# Nanobody against an SCP2 domain-containing protein: interface notes

The binder covers a patch where helices, a short loop and the end of the chain meet. The target is an SCP2 domain-containing protein from a Gammaproteobacteria bacterium, possibly one domain of a longer protein. The binder is a nanobody. Nothing here was tested at the bench: the structures and every effect on binding are a model's predictions.

Target sequence: MDGKQVNKMADQRQAGTSYQLAQEIFVQGLAGDPANREFMGRHNRTIQFEIEGEPPFIVEVRDGRVAMREGVLADPDLGVKANPDVFRQVFRGLMSPGEAWMDDKWWVGGAFSDYVGTSWMMRLIKAGIRSRMQQIW

Starting nanobody: QVQLQESGGGLVEAGGSLRLSCLGSGLVSRLLMMGWFRQAPGKEREFVASILRVVDITNYADSVKGRFTISRDNAKNTVYLQMSSLKPEDTAVYYCAGKRFNQERVWGQGTQVTVSS

The predicted pose of the binder on its target:
Amino acid sequence: MDGKQVNKMADQRQAGTSYQLAQEIFVQGLAGDPANREFMGRHNRTIQFEIEGEPPFIVEVRDGRVAMREGVLADPDLGVKANPDVFRQVFRGLMSPGEAWMDDKWWVGGAFSDYVGTSWMMRLIKAGIRSRMQQIW
Amino acid sequence: QVQLQESGGGLVEAGGSLRLSCLGSGLVSRLLMMGWFRQAPGKEREFVASILRVVDITNYADSVKGRFTISRDNAKNTVYLQMSSLKPEDTAVYYCAGKRFNQERVWGQGTQVTVSS
Repeated sequence: MDGKQVNKMADQRQAGTSYQLAQEIFVQGLAGDPANREFMGRHNRTIQFEIEGEPPFIVEVRDGRVAMREGVLADPDLGVKANPDVFRQVFRGLMSPGEAWMDDKWWVGGAFSDYVGTSWMMRLIKAGIRSRMQQIW
Repeated sequence: QVQLQESGGGLVEAGGSLRLSCLGSGLVSRLLMMGWFRQAPGKEREFVASILRVVDITNYADSVKGRFTISRDNAKNTVYLQMSSLKPEDTAVYYCAGKRFNQERVWGQGTQVTVSS
């Protein structure tokens, strides 16, 4: 047991600004654009997001679909840790996710955080941003 | 306030090429993205291409994929549309547009592109 837990009830708080932005990018953008389905379907993964000072949340990509919830998984496949400003800059297309990772501005890890898994996650984020920016014209 | 000014339009034969430019002035740093739309006579304005101001993320209309390339030079506050393999159907007024977060688009004045058959 790694000490992590899923806690949907304990906070009863409104999702943080980072959660809402992630929902915009992953659910509305990424999953809302059929062009992304094949690439999303290449892996089934959980991604734990821990954003400083905000409730943690989980993004699950499975069979070309996305689900999100607040909480902590005991054994996520991938993890991202960031402060809210870095998260916002990446998810608003103001900073590349790859550059944030290479410049140590955010942490990326987990059992599947080799080059392939990390690159896949970064492409998902960029694809979500691309689709969402097209939608908001 | 942001102002956009297009240039580079003109008359070109089918199969030819043109490069459009869009110069931004004012508070260009507030733009999330810039792009191109076009309007042919008797038709509604349609999306052509876009690029984010900071990260190189682009979008293209299906009708121009593989023929048009959008790029930017942030030092010059300029966005370009390289148009190749032009067709008579590409004839339109081309408008530069900018998008700020949660605000309406900003438009340039337009530049005419005419592709003769």

Residues are numbered sequentially along each chain shown, not by an antibody scheme.

The target's patch is largely greasy. W137, its last residue, lies beside M133 and I136, and the loop G93 to S96 adds L94 and M95. Around these sit charged residues: R92, K126, R130 and R132, with E24 the acidic exception.

In the starting design, binder residues M33, F37, F47, S50, A97, K99 and R105 all packed against target W137. K99 also hydrogen-bonded to the backbone of I136. In CDR2, L52, V54 and V55 covered the 93–96 loop, I57 lay against K126, I129 and R130, and N59 hydrogen-bonded to R130. F101 in CDR3 packed on R92.

## Trial 1: G35→R

G35 sits in CDR1. Having no side chain, it only grazed target W137. The mutation put a long, positively charged side chain there.

With G35→R in place, the binder appeared to underperform the best design so far by a wide margin in the predictions, so the starting design was kept. The model found no placement it could trust, so there are no new contacts to report. The likely problem is bulk where there had been none.

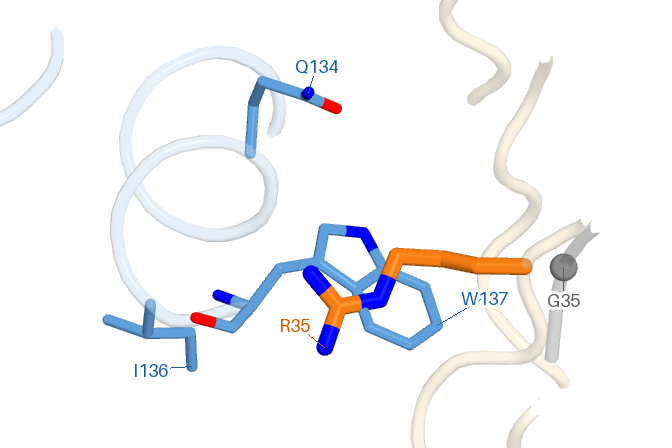
Close-up of G35→R laid onto the earlier design's pose, with the old side chain in gray, the new one in orange and target residues Q134, I136 and W137 in blue. Dashes in these pictures mark polar contacts in a single prediction; the description keeps to bonds found in a majority of the models.

## Trial 2: V55→A

V55, in CDR2, packed on G93, M95 and S96 of the target loop. Alanine kept the position apolar but made it smaller.

The binder with V55→A was predicted to fall far short of the best design so far, and the starting design stayed in place. Again the model was unsure where the binder sat. Alanine probably offers too little apolar surface to the loop.

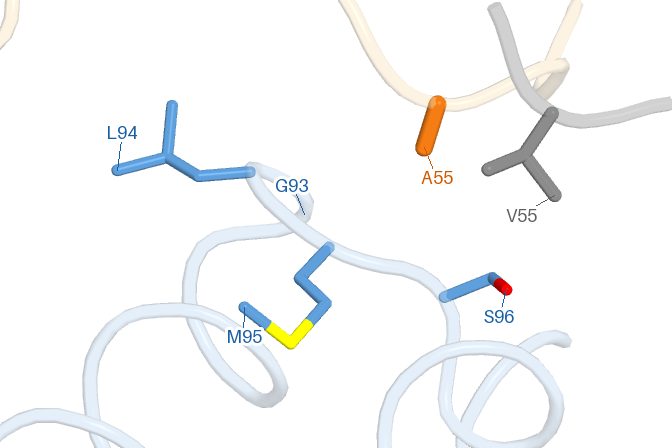
Close-up of V55→A with target residues G93, L94, M95 and S96.

## Trial 3: L32→F and L52→F

This trial enlarged two leucines. L32 in CDR1 lightly touched target R92, L94, M133 and I136, while L52 in CDR2 packed on G93 and M133.

Once the double variant was adopted, the binder was predicted to bind the target much more loosely. The starting design carried on. No reliable interface emerged, and the two mutations cannot be separated. Two bulky aromatic rings may have been too much for the space around M133.

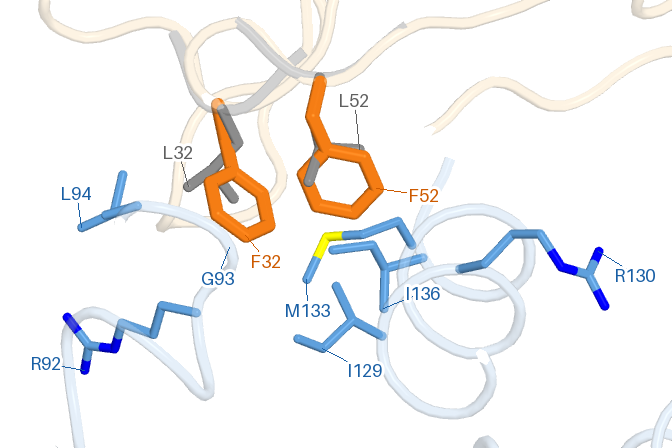
Close-up of L32→F and L52→F laid onto the earlier design's pose, with target residues R92, G93, L94, I129, R130, M133 and I136.

## Trial 4: V54→I and R105→K

V54 in CDR2 packed on target L94, and R105 in CDR3 packed on W137. Both mutations were conservative: isoleucine is slightly larger than valine, and lysine keeps arginine's positive charge.

The predicted effect of V54→I with R105→K on affinity was strongly detrimental, and the starting design remained the best so far. The binding mode could not be assigned with confidence. Such mild chemistry does not readily explain so large a loss, and neither mutation can be singled out.

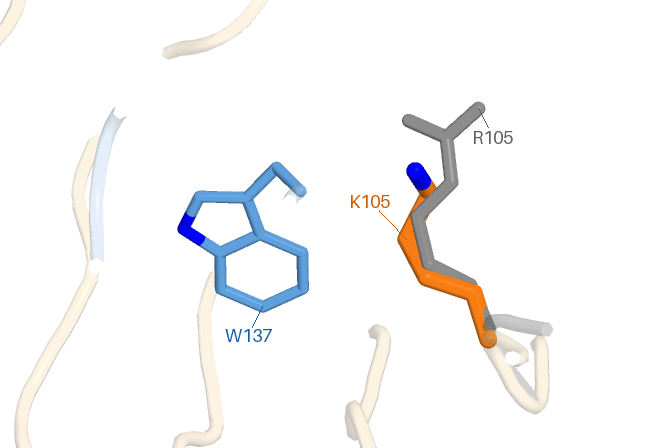
Close-up of R105→K laid onto the earlier design's pose, with target residue W137.

## Trial 5: G35→H and V55→L

Two positions seen earlier were changed together: G35, beside target W137, and V55, against G93, M95 and S96. Histidine added a ring to the first, and leucine lengthened the second.

With both mutations in place, the binder appeared to underperform the best design so far by a large predicted margin, and it was not carried forward. The model gave no dependable contacts. Both side chains grew, so crowding is plausible, but its source is unresolved.

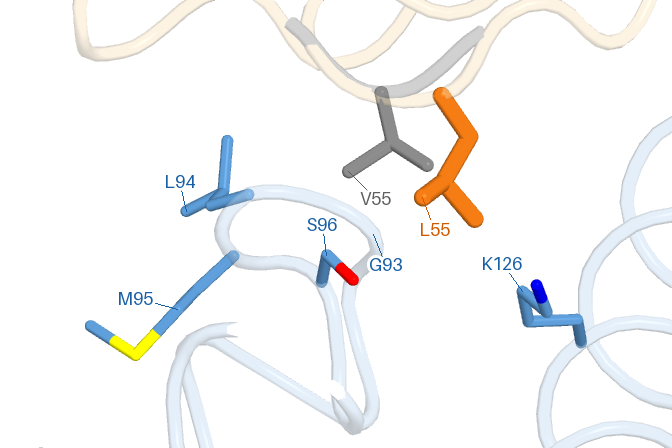
Close-up of V55→L with target residues G93, L94, M95, S96 and K126.

## Trial 6: L52→N and G98→I

L52 packed on target G93 and M133; asparagine made it polar. G98, in CDR3, only brushed W137; isoleucine gave it a branched, greasy side chain.

The binder with L52→N and G98→I was predicted to be far weaker than the best design so far, so the starting design was retained. Its pose was too uncertain to read. Asparagine is a poor match for apolar M133, though the added bulk at 98 could equally be to blame.

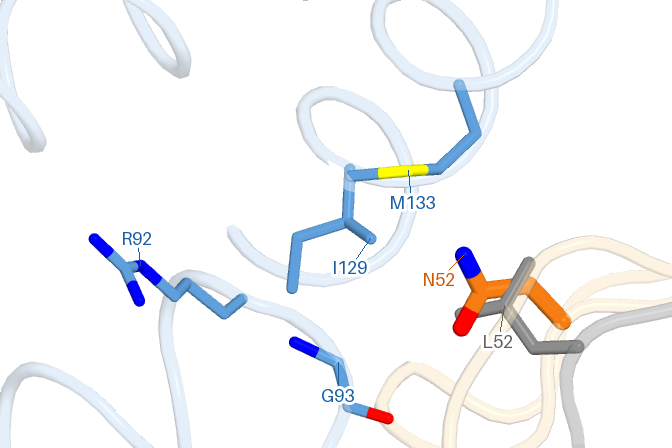
Close-up of L52→N laid onto the earlier design's pose, with target residues R92, G93, I129 and M133.

## Trial 7: M33→V and L52→S

M33 in CDR1 packed on target M133, I136 and W137, and L52 on G93 and M133. Valine shortened the first side chain; serine made the second small and polar.

Once this pair was adopted, the binder was predicted to bind the target far more loosely, leaving the starting design in front. No settled interface was returned. Both mutations removed apolar surface facing M133, which may explain the loss, but their shares are unknown.

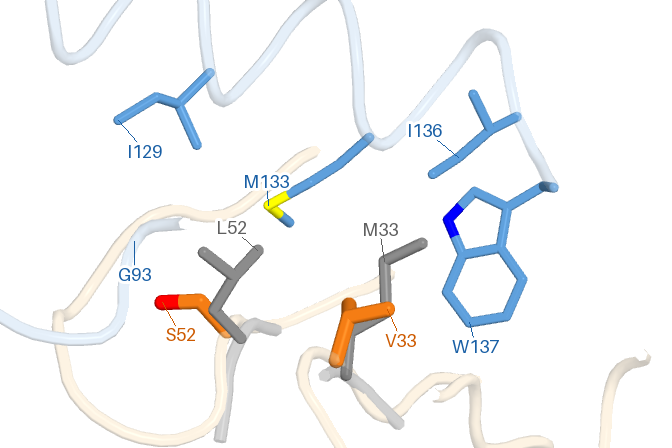
Close-up of M33→V and L52→S with target residues G93, I129, M133, I136 and W137.

## Trial 8: G35→N and I57→L

G35 again lay near target W137. I57, in CDR2, packed on K126, I129 and R130. Asparagine added a polar side chain at 35, while leucine merely moved the branch point at 57.

The predicted effect of G35→N with I57→L on affinity was severely detrimental, and the starting design was kept. The model could not place the variant convincingly. Asparagine may have crowded position 35, but a contribution from I57→L cannot be excluded.

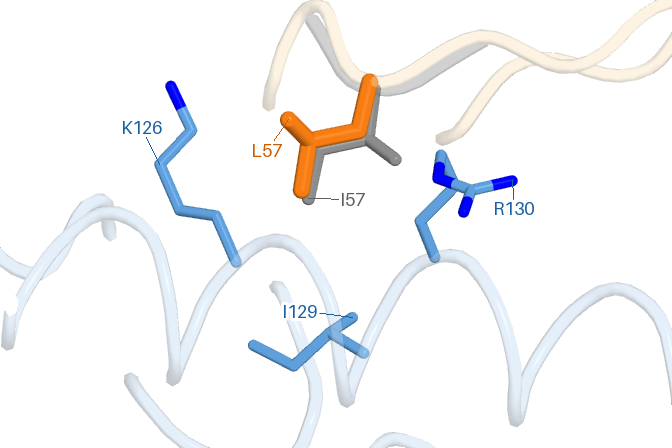
Close-up of I57→L laid onto the earlier design's pose, with target residues K126, I129 and R130.

## Trial 9: A97→W

A97 sits in CDR3, its small side chain packed against target W137. Tryptophan replaced it with the largest side chain available.

With A97→W in place, the binder appeared to underperform the best design so far, again by a wide predicted margin. The starting design continued. No contacts could be read with confidence. Aromatic rings can pack well together, but here the sheer size of tryptophan was probably the obstacle.

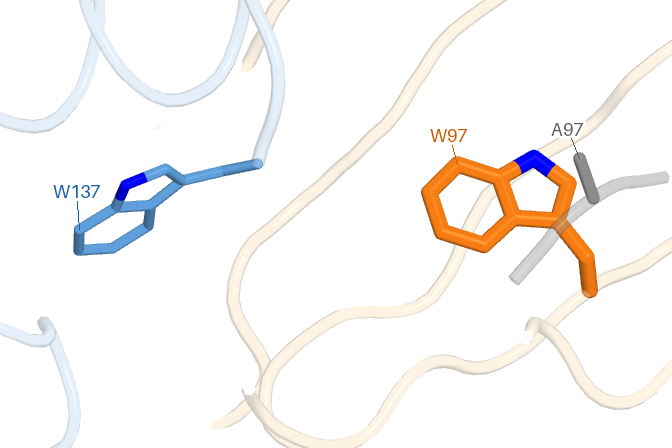
Close-up of A97→W with target residue W137.

## Trial 10: R30→S and R105→K

R30, in CDR1, had no steady contact with the target. R105 packed on W137. Serine removed a charge at 30, and lysine preserved one at 105.

The binder with R30→S and R105→K was predicted to be much poorer than the best design so far, so the starting design still stood. Its placement was unreliable. R105→K had also been part of trial 4, but with a partner each time, its own effect remained open.

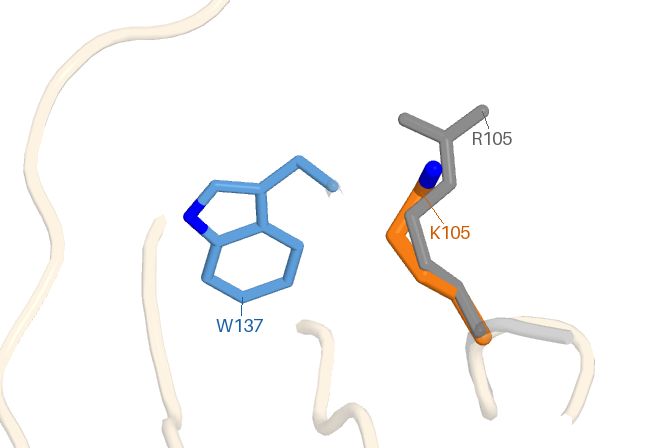
Close-up of R105→K laid onto the earlier design's pose, with target residue W137.

## Trial 11: L32→I and F101→Y

L32 lightly touched target R92, L94, M133 and I136. F101, in CDR3, packed on R92. Isoleucine kept position 32 apolar, while tyrosine added a hydroxyl to the ring at 101.

Once L32→I and F101→Y were adopted, the binder was predicted to bind the target more tightly, and the pair became the best design so far. I32 packed on M133. Y101 hydrogen-bonded to E24 and R92 and packed on R92 and I136. A polar group beside those charged residues may have helped, though the trial did not separate the mutations.

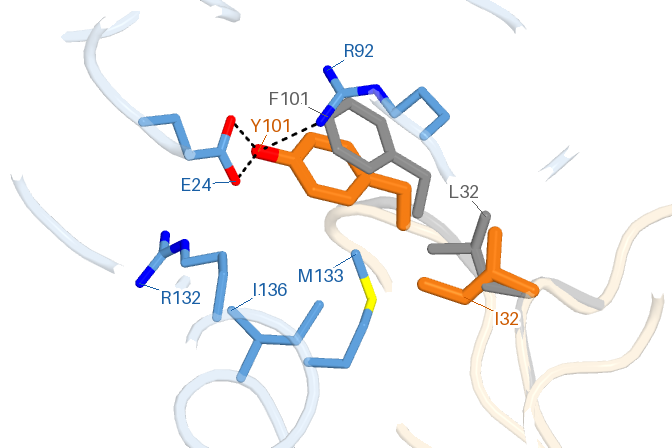
Close-up of L32→I and F101→Y with the old binder laid onto the new pose, and target residues E24, R92, R132, M133 and I136.

## Trial 12: Y101→Q

This trial tested the new Y101, which hydrogen-bonded to target E24 and R92 and packed on R92 and I136. Glutamine is polar but has no ring.

No effect on affinity was predicted for Y101→Q, and Y101 was kept. Q101 only skimmed R92, so the contacts do not explain the tie. The visible hydrogen bonds of Y101 may therefore matter less than they seem to.

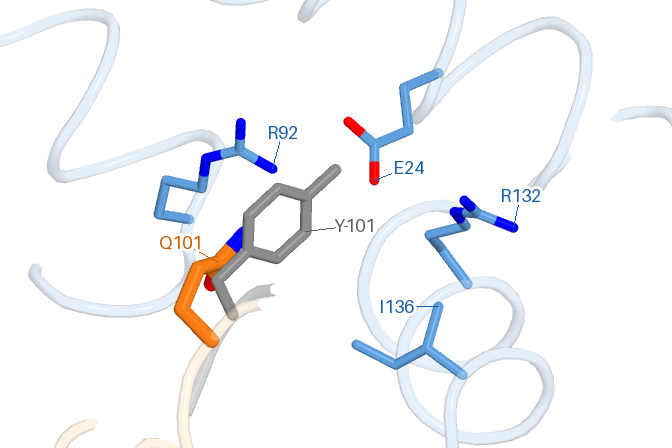
Close-up of Y101→Q with target residues E24, R92, R132 and I136.

## Trial 13: R105→A

R105 packed on target W137. Alanine removed both its length and its charge.

With R105→A in place, the binder appeared to outbind the best design so far in the predictions, and the mutation was carried forward. A105 still packed on W137. A small, uncharged residue may simply suit the tryptophan's apolar surface better.

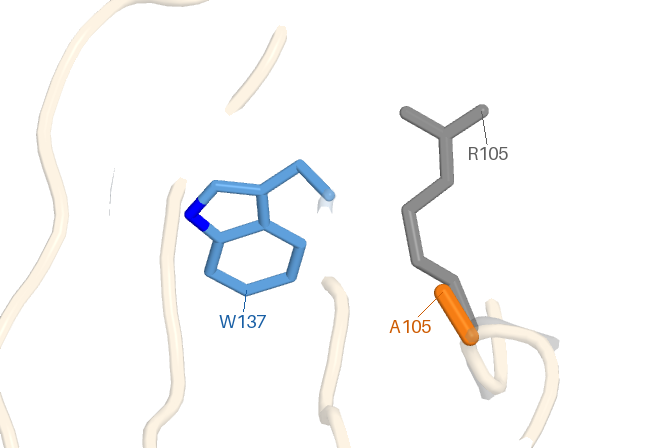
Close-up of R105→A with target residue W137.

## Trial 14: I32→K

I32 packed on target M133. Lysine introduced a long side chain with a positive charge.

The binder with I32→K was predicted to do far worse than the best design so far, so I32 was retained. This time a contact was resolved: K32 packed on L94 rather than M133. A charge is a poor fit for this greasy spot, and R92 nearby is also positive.

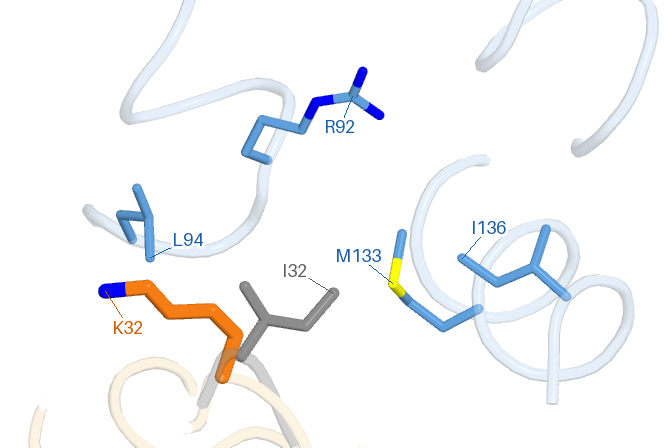
Close-up of I32→K with target residues R92, L94, M133 and I136.

## Trial 15: I32→L

The same position was returned to its original leucine, now alongside Y101 and A105. I32 had packed on target M133.

Once I32→L was adopted, the binder was predicted to bind the target about as before, and I32 stayed. L32 also packed on M133, although K99 lost its packing on I136. Both residues are apolar and similar in size, which fits the tie.

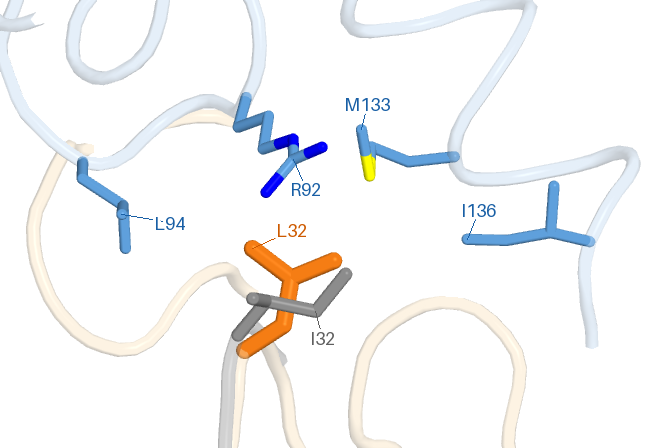
Close-up of I32→L with target residues R92, L94, M133 and I136.

## Trial 16: V54→K and R100→E

V54 packed on target L94. R100, in CDR3, had no steady contact. Lysine made position 54 positive, and glutamate reversed the charge at 100.

The predicted effect of V54→K with R100→E on affinity was beneficial, and both were carried forward. K54 still packed on L94, and E100 still touched nothing steadily, so the contacts do not account for the gain. A negative charge near an arginine-rich surface might help, but the two were never separated.

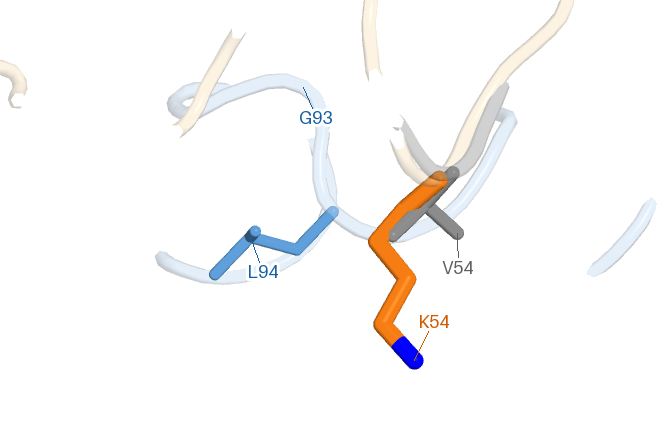
Close-up of V54→K with target residues G93 and L94.

## Trial 17: L52→N and N59→K

L52 packed on target G93 and M133. N59, in CDR2, hydrogen-bonded to the backbone of R130 and packed on R130 and Q134. Asparagine made 52 polar; lysine made 59 positive.

With both in place, the binder appeared to underperform the best design so far by a wide predicted margin and was set aside. No trustworthy pose came back. Lysine facing R130 would set like charges together, but L52→N may also have contributed.

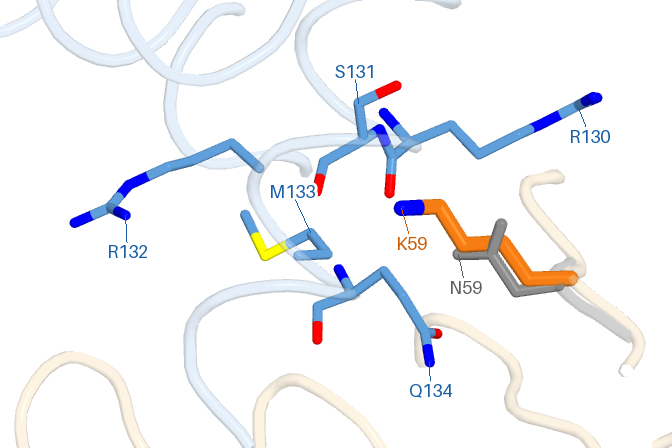
Close-up of N59→K laid onto the earlier design's pose, with target residues R130, S131, R132, M133 and Q134.

## The overall best design

The design from trial 16 was the overall best, carrying L32→I, V54→K, R100→E, F101→Y and R105→A. It was predicted to bind far better than the starting design, with a confidently modelled interface.

Final nanobody: QVQLQESGGGLVEAGGSLRLSCLGSGLVSRLIMMGWFRQAPGKEREFVASILRKVDITNYADSVKGRFTISRDNAKNTVYLQMSSLKPEDTAVYYCAGKEYNQEAVWGQGTQVTVSS

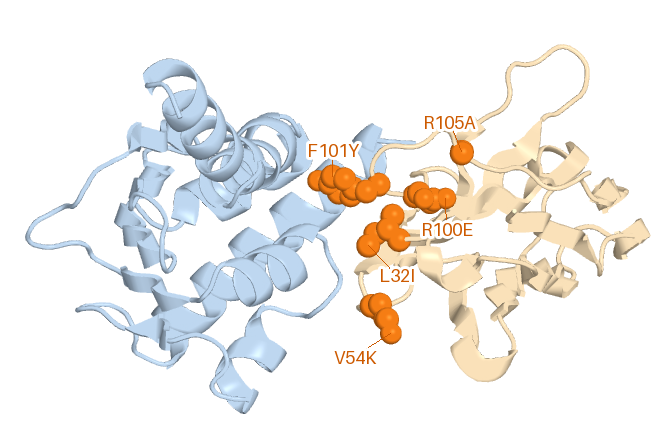
The whole final complex, with the target in pale blue, the binder in pale orange and the side chains that differ from the start as orange spheres.

## What this target wants from a binder

The predictions favor an apolar core over target M133, I136 and W137. M33, L52 and A97 supply much of it in the final design. Position 97 should stay small, since tryptophan alone was heavily penalized. At 52, phenylalanine, asparagine and serine all appeared in losing pairs, so leucine is the safer choice, though no replacement was tested alone.

Position 32 wants a medium-sized apolar residue: isoleucine and leucine were predicted to be equivalent, while lysine was strongly disfavored. Position 35 is best left as glycine. Arginine failed there alone, and histidine and asparagine failed in company.

Against the 93–96 loop, V55 is worth keeping. Alanine was clearly too little, and leucine lost in a pair. At 54, lysine is compatible with the best design, but its own value is unproven.

Near E24 and R92, position 101 seems to suit a polar side chain, with tyrosine and glutamine predicted to be level. Since leucine at 32 was also level with isoleucine, the gain in trial 11 may have come mainly from replacing F101, though that mutation was never tested alone. At 105, beside W137, small and uncharged alanine was favored over arginine.

Finally, the predictions favor keeping N59 and K99, whose side chains hydrogen-bond to the backbone of R130 and I136 respectively. Extra positive charge facing R130 looks risky, though the only test of it came with a second mutation.